Researcher: The target is a bacterial EVE domain-containing protein, and the binder is a 73-residue minibinder.

Target: MARAHWLVKSEPSTYSWDDLVREGGTRWDGVRNPVARGHLAAMKKGDLVLVYHSGEGKCVVGIARVAREAYPDPTSADGKWTAVDLEPVKPLKRPVTLAEIRGERALGDLPLVRQPRLSVMPVPKAQYERLLDLGNAPARAPRRSGGSVGSGDAGA

Starting design: QEPSLETMARMIRRLLPMVGQLNPALGQERAERFQRLLEAAPEYDPPEWHANMAKFLRRMQRKLREERAAHAQ

How does the binder sit?

Modeller: Every structure and binding effect here is computed rather than measured, and may be mistaken. The binder uses its second and third helices and the loop between them. On helix 2, R33 and L37 rest against target S13 and E11, while R36 and E43 form salt bridges with target E56 and K58. Y44, in the loop, hydrogen-bonds to target S54 and the backbone of E11. On helix 3, P47, E48 and A51 lie along target G30 to R32, and K55 and R59 pair with target D29 and D19.

Researcher: Which way do R36→F, E43→Q and E48→P together shift affinity?

Modeller: Sharply downward, by prediction, and the mutant has no reliable placement. The edits remove the charges that paired with target E56 and K58. Proline also cannot make the side-chain hydrogen bond from binder E48 to target S119. Any of these losses could matter.

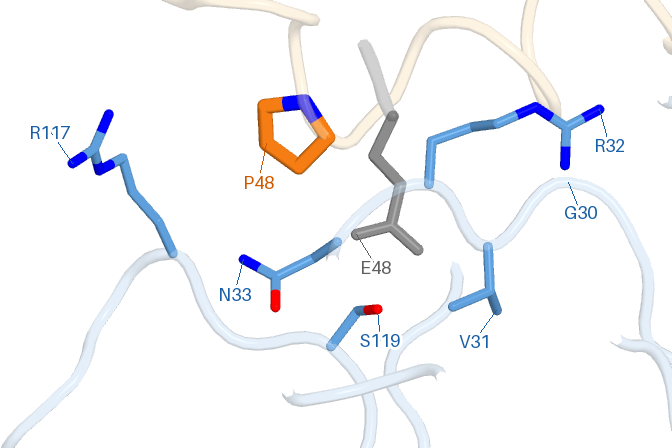
E48→P, overlaid on the parent's pose near target V31, R32 and S119, with the old side chain gray, the new one orange and target residues blue. Dashes in these pictures mark polar contacts in a single prediction; the text follows the consensus of the predictions, so the two can differ.

Researcher: How do R30→P, P47→V and E48→A alter the interaction?

Modeller: It is predicted to be greatly diminished, with no dependable pose. P47 lay against target R32, and alanine at binder position 48 cannot hydrogen-bond to target S119. Binder R30 only grazed the target, but a proline there may disrupt helix 2.

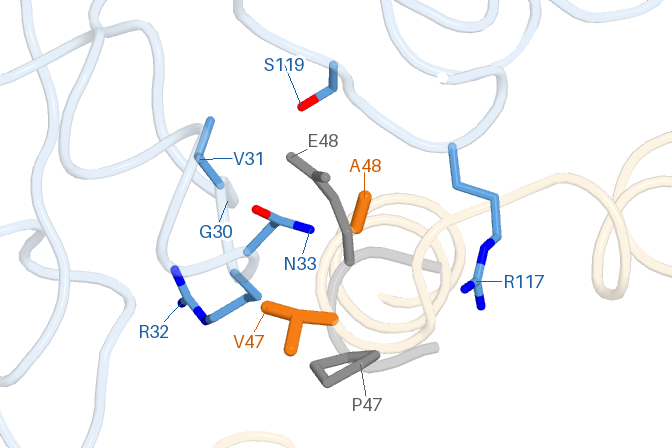
E48→A and P47→V, overlaid on the parent's pose beside target V31, R32 and S119.

Researcher: Could E43→K, Y44→R and D45→M give a tighter hold?

Modeller: No, a looser hold is expected, and the docking is uncertain. Binder D45 made little contact, but lysine at 43 puts a like charge near target K58, and arginine at 44 removes the ring that lay on target E11. Added positive charge may suit this lysine- and arginine-lined patch poorly.

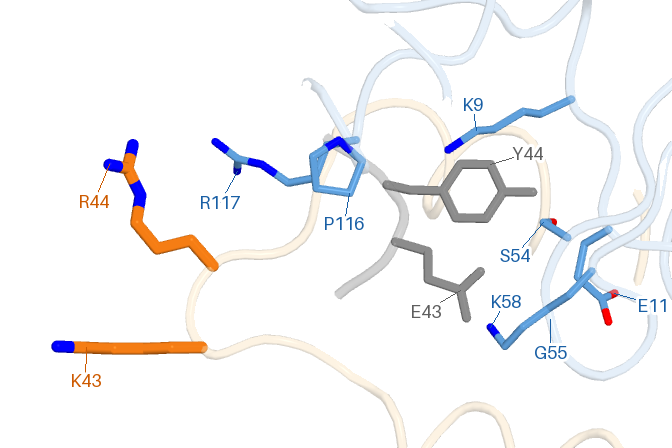
Y44→R and E43→K, overlaid on the parent's pose near target E11, S54 and K58.

Researcher: Where does affinity go with R30→M and R33→I?

Modeller: It likely drops, and no convincing pose emerges. On helix 2, R33 leaned on target S13, which R30 scarcely reached. A short, greasy isoleucine may be a poor partner for that serine, though the edits are not separated.

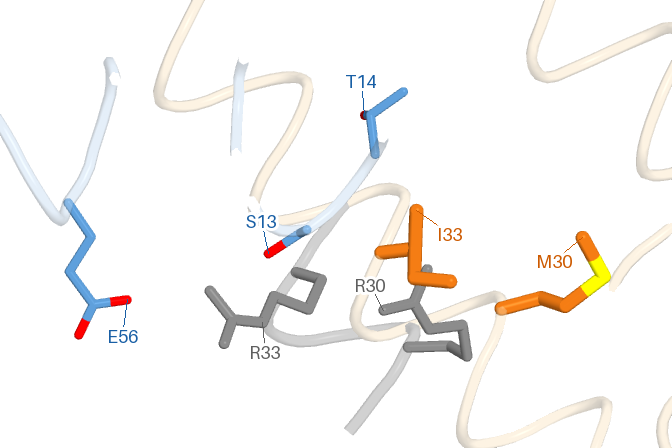
R33→I and R30→M near target S13, T14 and E56.

Researcher: What do N52→Q and K55→M do to the interaction?

Modeller: They are predicted to weaken it, leaving the placement unclear. Binder N52 only brushed target T14, whereas K55 lay against it and bonded to both the side chain and backbone of target D29. Methionine keeps lysine's length without its charged tip, a plausible cause.

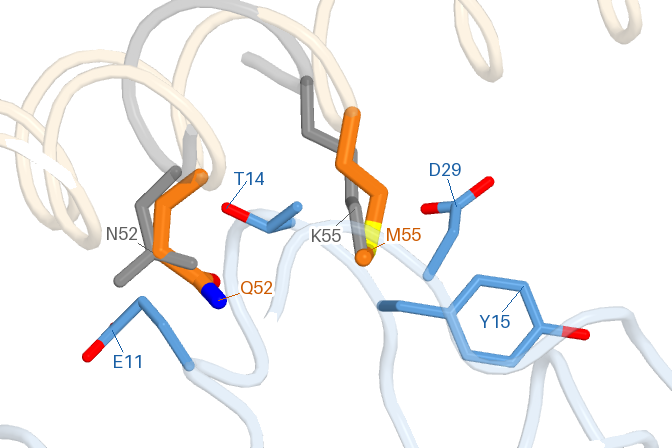
K55→M and N52→Q beside target T14, Y15 and D29.

Researcher: Might E48→N and A51→I tighten the grip?

Modeller: No, the modelled grip is far looser, with no trustworthy pose. Asparagine is shorter than the glutamate that reached target S119, and uncharged. Binder A51 sat against target G30, where a branched isoleucine may not fit.

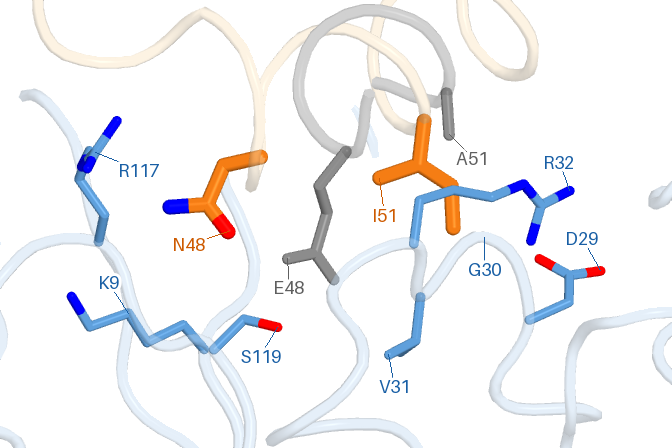
E48→N and A51→I, overlaid on the parent's pose near target G30, V31 and S119.

Researcher: In which direction do E43→I and E48→R move affinity?

Modeller: Steeply downward, the prediction says, again without a settled pose. Isoleucine cannot form the salt bridge to target K58. Arginine at binder position 48 reverses the charge close to target R32, which may cause repulsion.

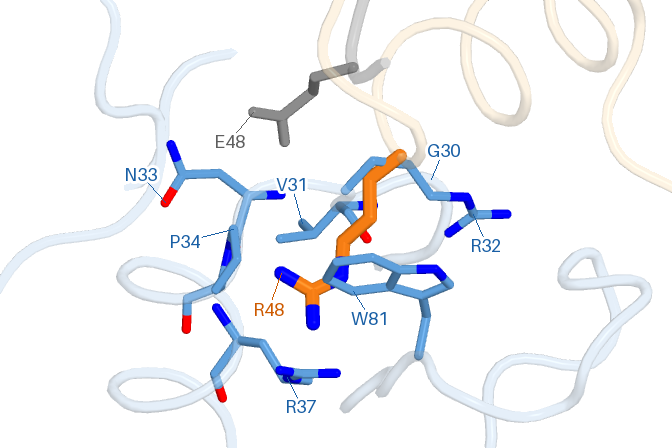
E48→R, overlaid on the parent's pose beside target V31, R32 and N33.

Researcher: How does the interaction respond to L37→V and N52→M?

Modeller: It is greatly enhanced in the prediction, and this mutant becomes the parent sequence. Binder position 37 moves from target E11 to S13, while M52 now lies against E11, which the asparagine did not. A smaller side chain on helix 2 and a longer, nonpolar one on helix 3 may fit this target loop better. Binder R33 gains a hydrogen bond to the target S13 backbone, K55 reaches target Y15, and R62 pairs with target E23, although F56 leaves S13.

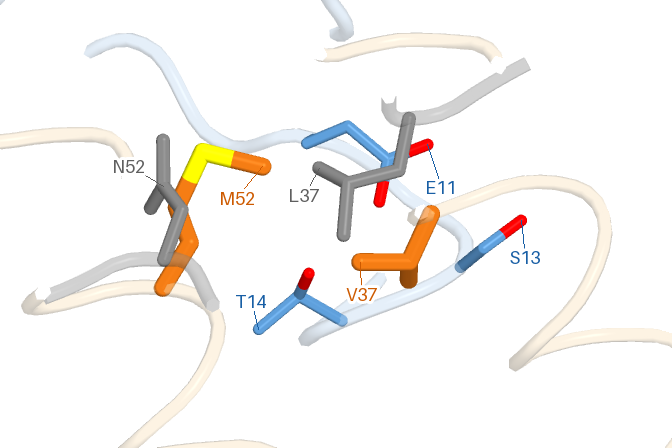
L37→V and N52→M beside target E11, S13 and T14.

Researcher: Could E2→H, Y44→K, E48→H and A51→Q strengthen the hold?

Modeller: No, it is expected to be much weaker, and the pose is unresolved. In the parent, E48 hydrogen-bonds to target S119 and the backbone of R32 and N33, which histidine would struggle to reproduce. The ring on target E11 also goes, a larger residue faces target G30, and the binder's contact with target A77 at position 2 is altered. No single edit can be blamed.

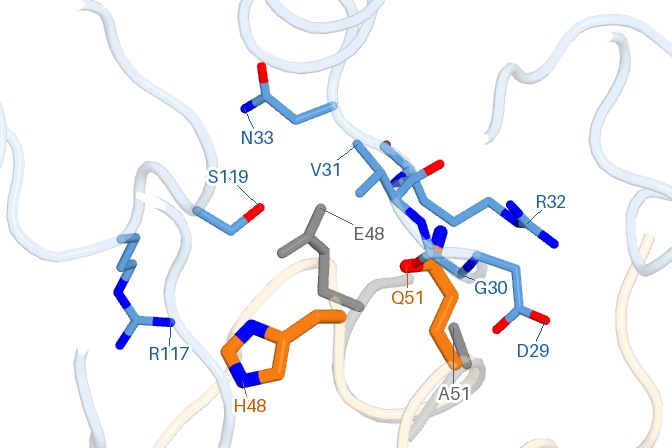
E48→H and A51→Q, overlaid on the parent's pose near target G30, R32, N33 and S119.

Researcher: Which way does affinity move with E2→V, E43→G and Y44→D?

Modeller: It is predicted to fall a long way, with no reliable docking. Binder E2 touched target A77, and E43 paired with target K58. Aspartate at 44 puts a negative charge where a ring covered target E11, so lost packing and repulsion may both contribute.

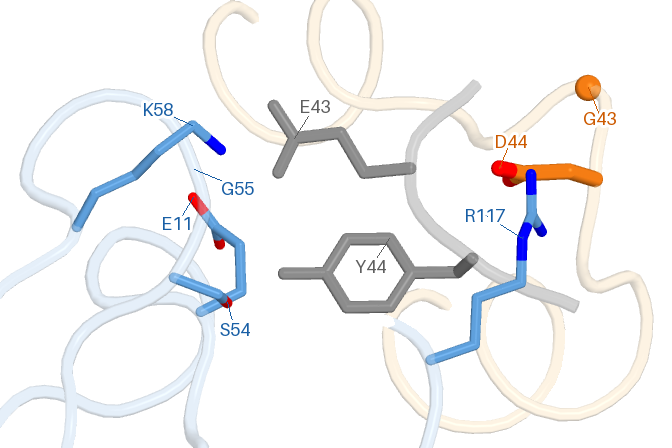
Y44→D and E43→G, overlaid on the parent's pose near target E11, S54 and K58.

Researcher: How do Q1→N, R36→N, E43→S and Y44→W change the interaction?

Modeller: The modelled interaction is enhanced, making this the parent sequence. W44 gives up tyrosine's hydrogen bond to target S54 but spreads across target K9, S10 and E11. Binder N36 hydrogen-bonds to target S13 in place of the salt bridge to E56, and N1 touches target A77. S43 no longer pairs with target K58, so neither salt bridge appears essential. The broader ring may help, but the four edits share the credit.

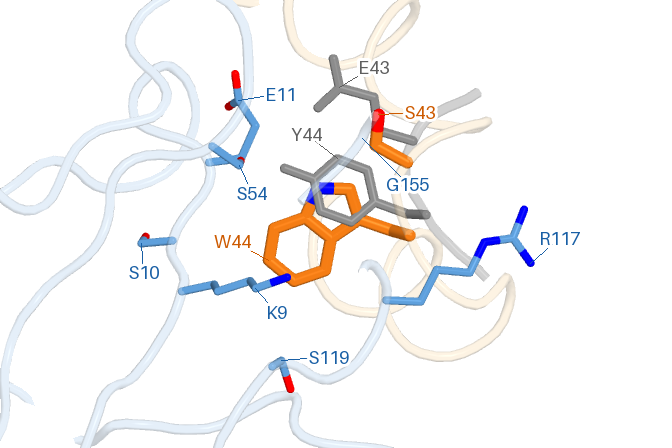
Y44→W and E43→S near target K9, S10, E11 and R117.

Researcher: Would N36→R, V37→L, W44→Y and P47→E hold the target more tightly?

Modeller: No, far more loosely, as computed. The first three restore starting residues, yet R36 only skims target S13 and does not regain its salt bridge. L37 returns to target E11, and Y44 recovers its bond to target S54 but leaves K9 and S10. Despite its complementary charge, binder E47 hardly meets target R32, and neighbouring E48 loses its hold on that residue. Proline's shape may matter more than charge here.

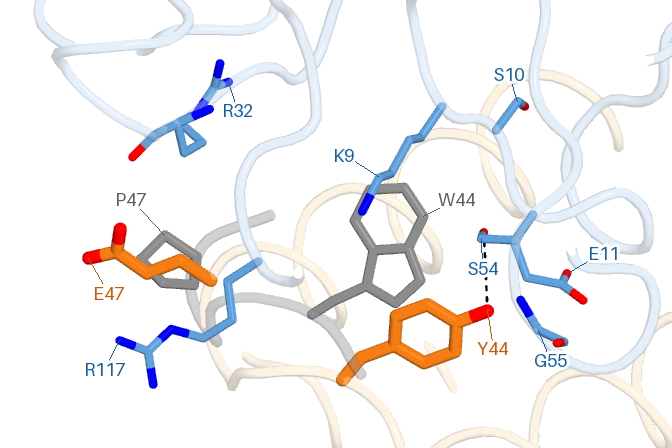
W44→Y and P47→E near target K9, E11, R32 and S54.

Researcher: What direction does affinity take with P3→Y, E67→Q and R68→M?

Modeller: Strongly downward, by prediction. None of these binder positions touches the target steadily, before or after. The pose shifts, and binder R33 and N36 lose their hydrogen bonds to target S13, but the contacts don't explain why.

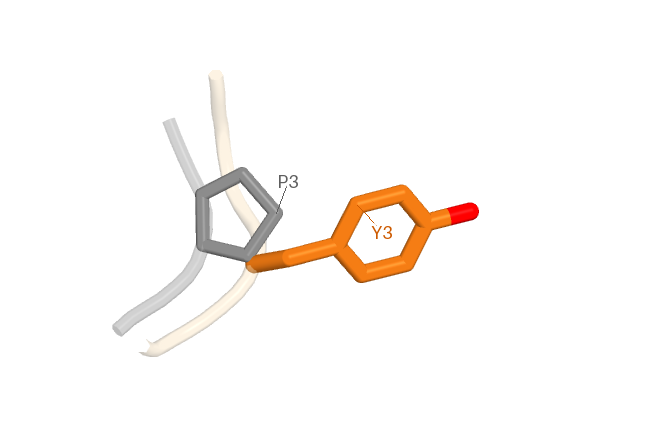
P3→Y, with no target residue near enough to be drawn.

Researcher: What happens to the interaction with E48→D and R59→K?

Modeller: It is predicted to be much diminished, although both charges are kept. Binder D48 still hydrogen-bonds to target S119 and the R32 backbone, but no longer lies against V31 and R32. Binder K59 keeps target D19 but loses E23 and Y15, and binder R33 loses its links to target S13's backbone and D19. Glutamate's length and arginine's broad tip may both count.

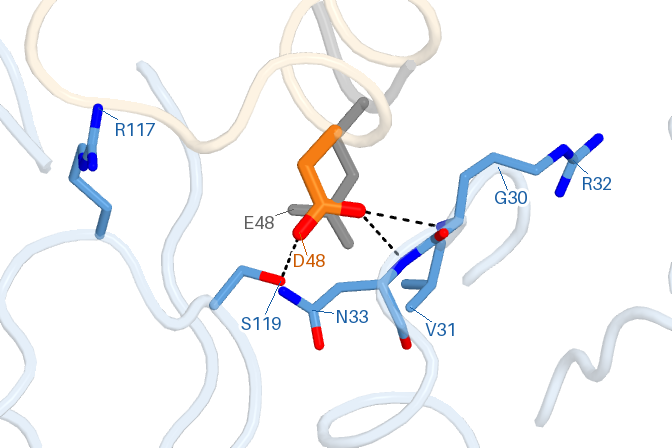
E48→D beside target V31, R32, N33 and S119.

Researcher: Could E2→D and W44→L give a firmer hold?

Modeller: No, a far looser one is expected. Binder position 2 had little contact to lose. Leucine at 44 makes no steady contact where tryptophan covered target K9 to E11, suggesting that greasiness alone is not enough. Nearby, binder D45 leaves target R117, and E48 loses its bond to target S119.

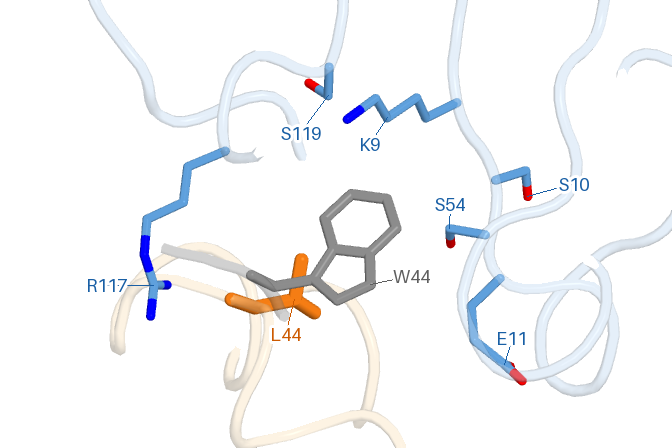
W44→L near target K9, S10 and E11.

Researcher: Which way do A40→S and W44→Y shift affinity?

Modeller: Downward; affinity likely drops. Binder A40 sat against target E11, which the more polar serine hardly touches. Y44 keeps E11 and bonds to target S54, but gives up K9 and S10. This fits a preference for the larger ring, though serine may share the blame.

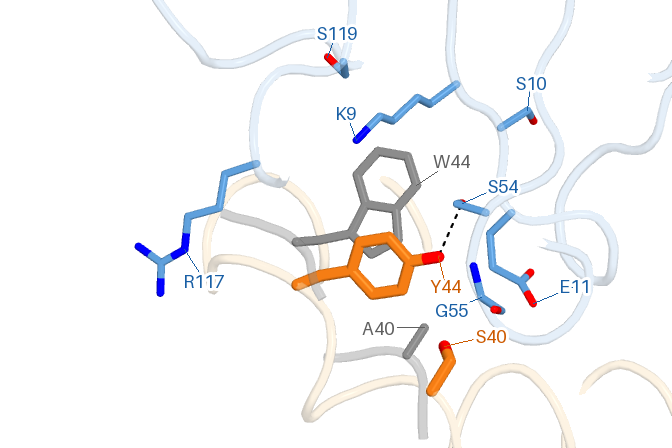
W44→Y and A40→S near target K9, S10, E11 and S54.

Researcher: How do R30→M, R58→Y and A69→R affect the interaction?

Modeller: They are predicted to enhance it, so all are kept, though none of the new side chains steadily touches the target. Binder R58 paired with target D29 but also sat near target R27, so tyrosine may relieve repulsion. Binder F56 gains contact with target T14 as V37 loses it, and R33 loses its salt bridge to target D19. The contacts explain the gain only partly. Since R30→M is tolerated here, R33→I looks the likelier problem in their earlier pairing.

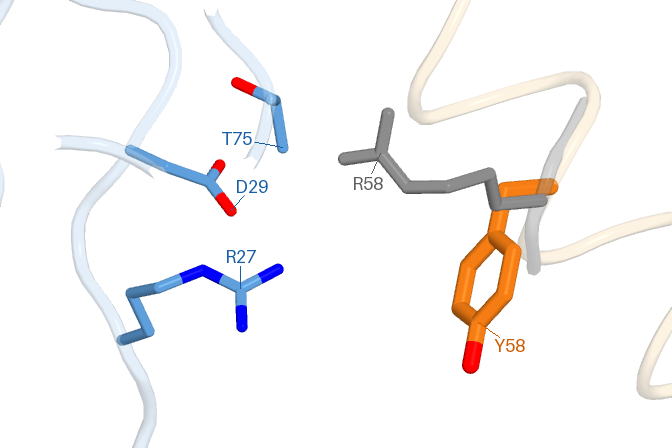
R58→Y near target R27, D29 and T75.

Researcher: Which design is best overall?

Modeller: That last mutant, which carries Q1→N, R30→M, R36→N, L37→V, E43→S, Y44→W, N52→M, R58→Y and A69→R. It is predicted to bind far better than the starting design, with a confidently modelled interface.

Final design: NEPSLETMARMIRRLLPMVGQLNPALGQEMAERFQNVLEAAPSWDPPEWHAMMAKFLYRMQRKLREERRAHAQ

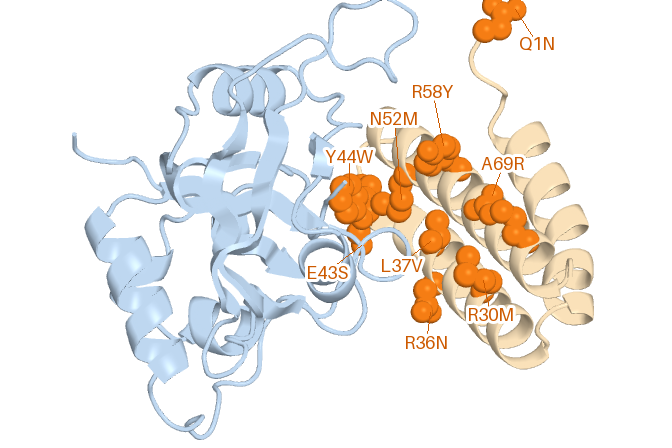
The final complex, with the target pale blue, the binder pale orange and the side chains that differ from the start as orange spheres.

Researcher: What does this target want from a binder?

Modeller: The predictions favor close coverage of target K9 to Y15. That means a broad aromatic ring at binder position 44, a small alanine at 40, and nonpolar V37, M52 and F56, with R33 and N36 hydrogen-bonding to target S13. Along target G30 to N33, they favor the binder's P47, a small residue at 51 and a full-length glutamate at 48, which also reaches target S119. Positive side chains at binder positions 55, 59 and 62 meet target D29, D19 and E23.

They disfavor charged or smaller residues at binder position 44, replacing E48, adding bulk at 51, removing the charge at 55 and, more tentatively, placing a positive charge beside target R27. Because every mutant combines edits, these preferences are inferences, and even edits away from the interface can unsettle the predicted pose.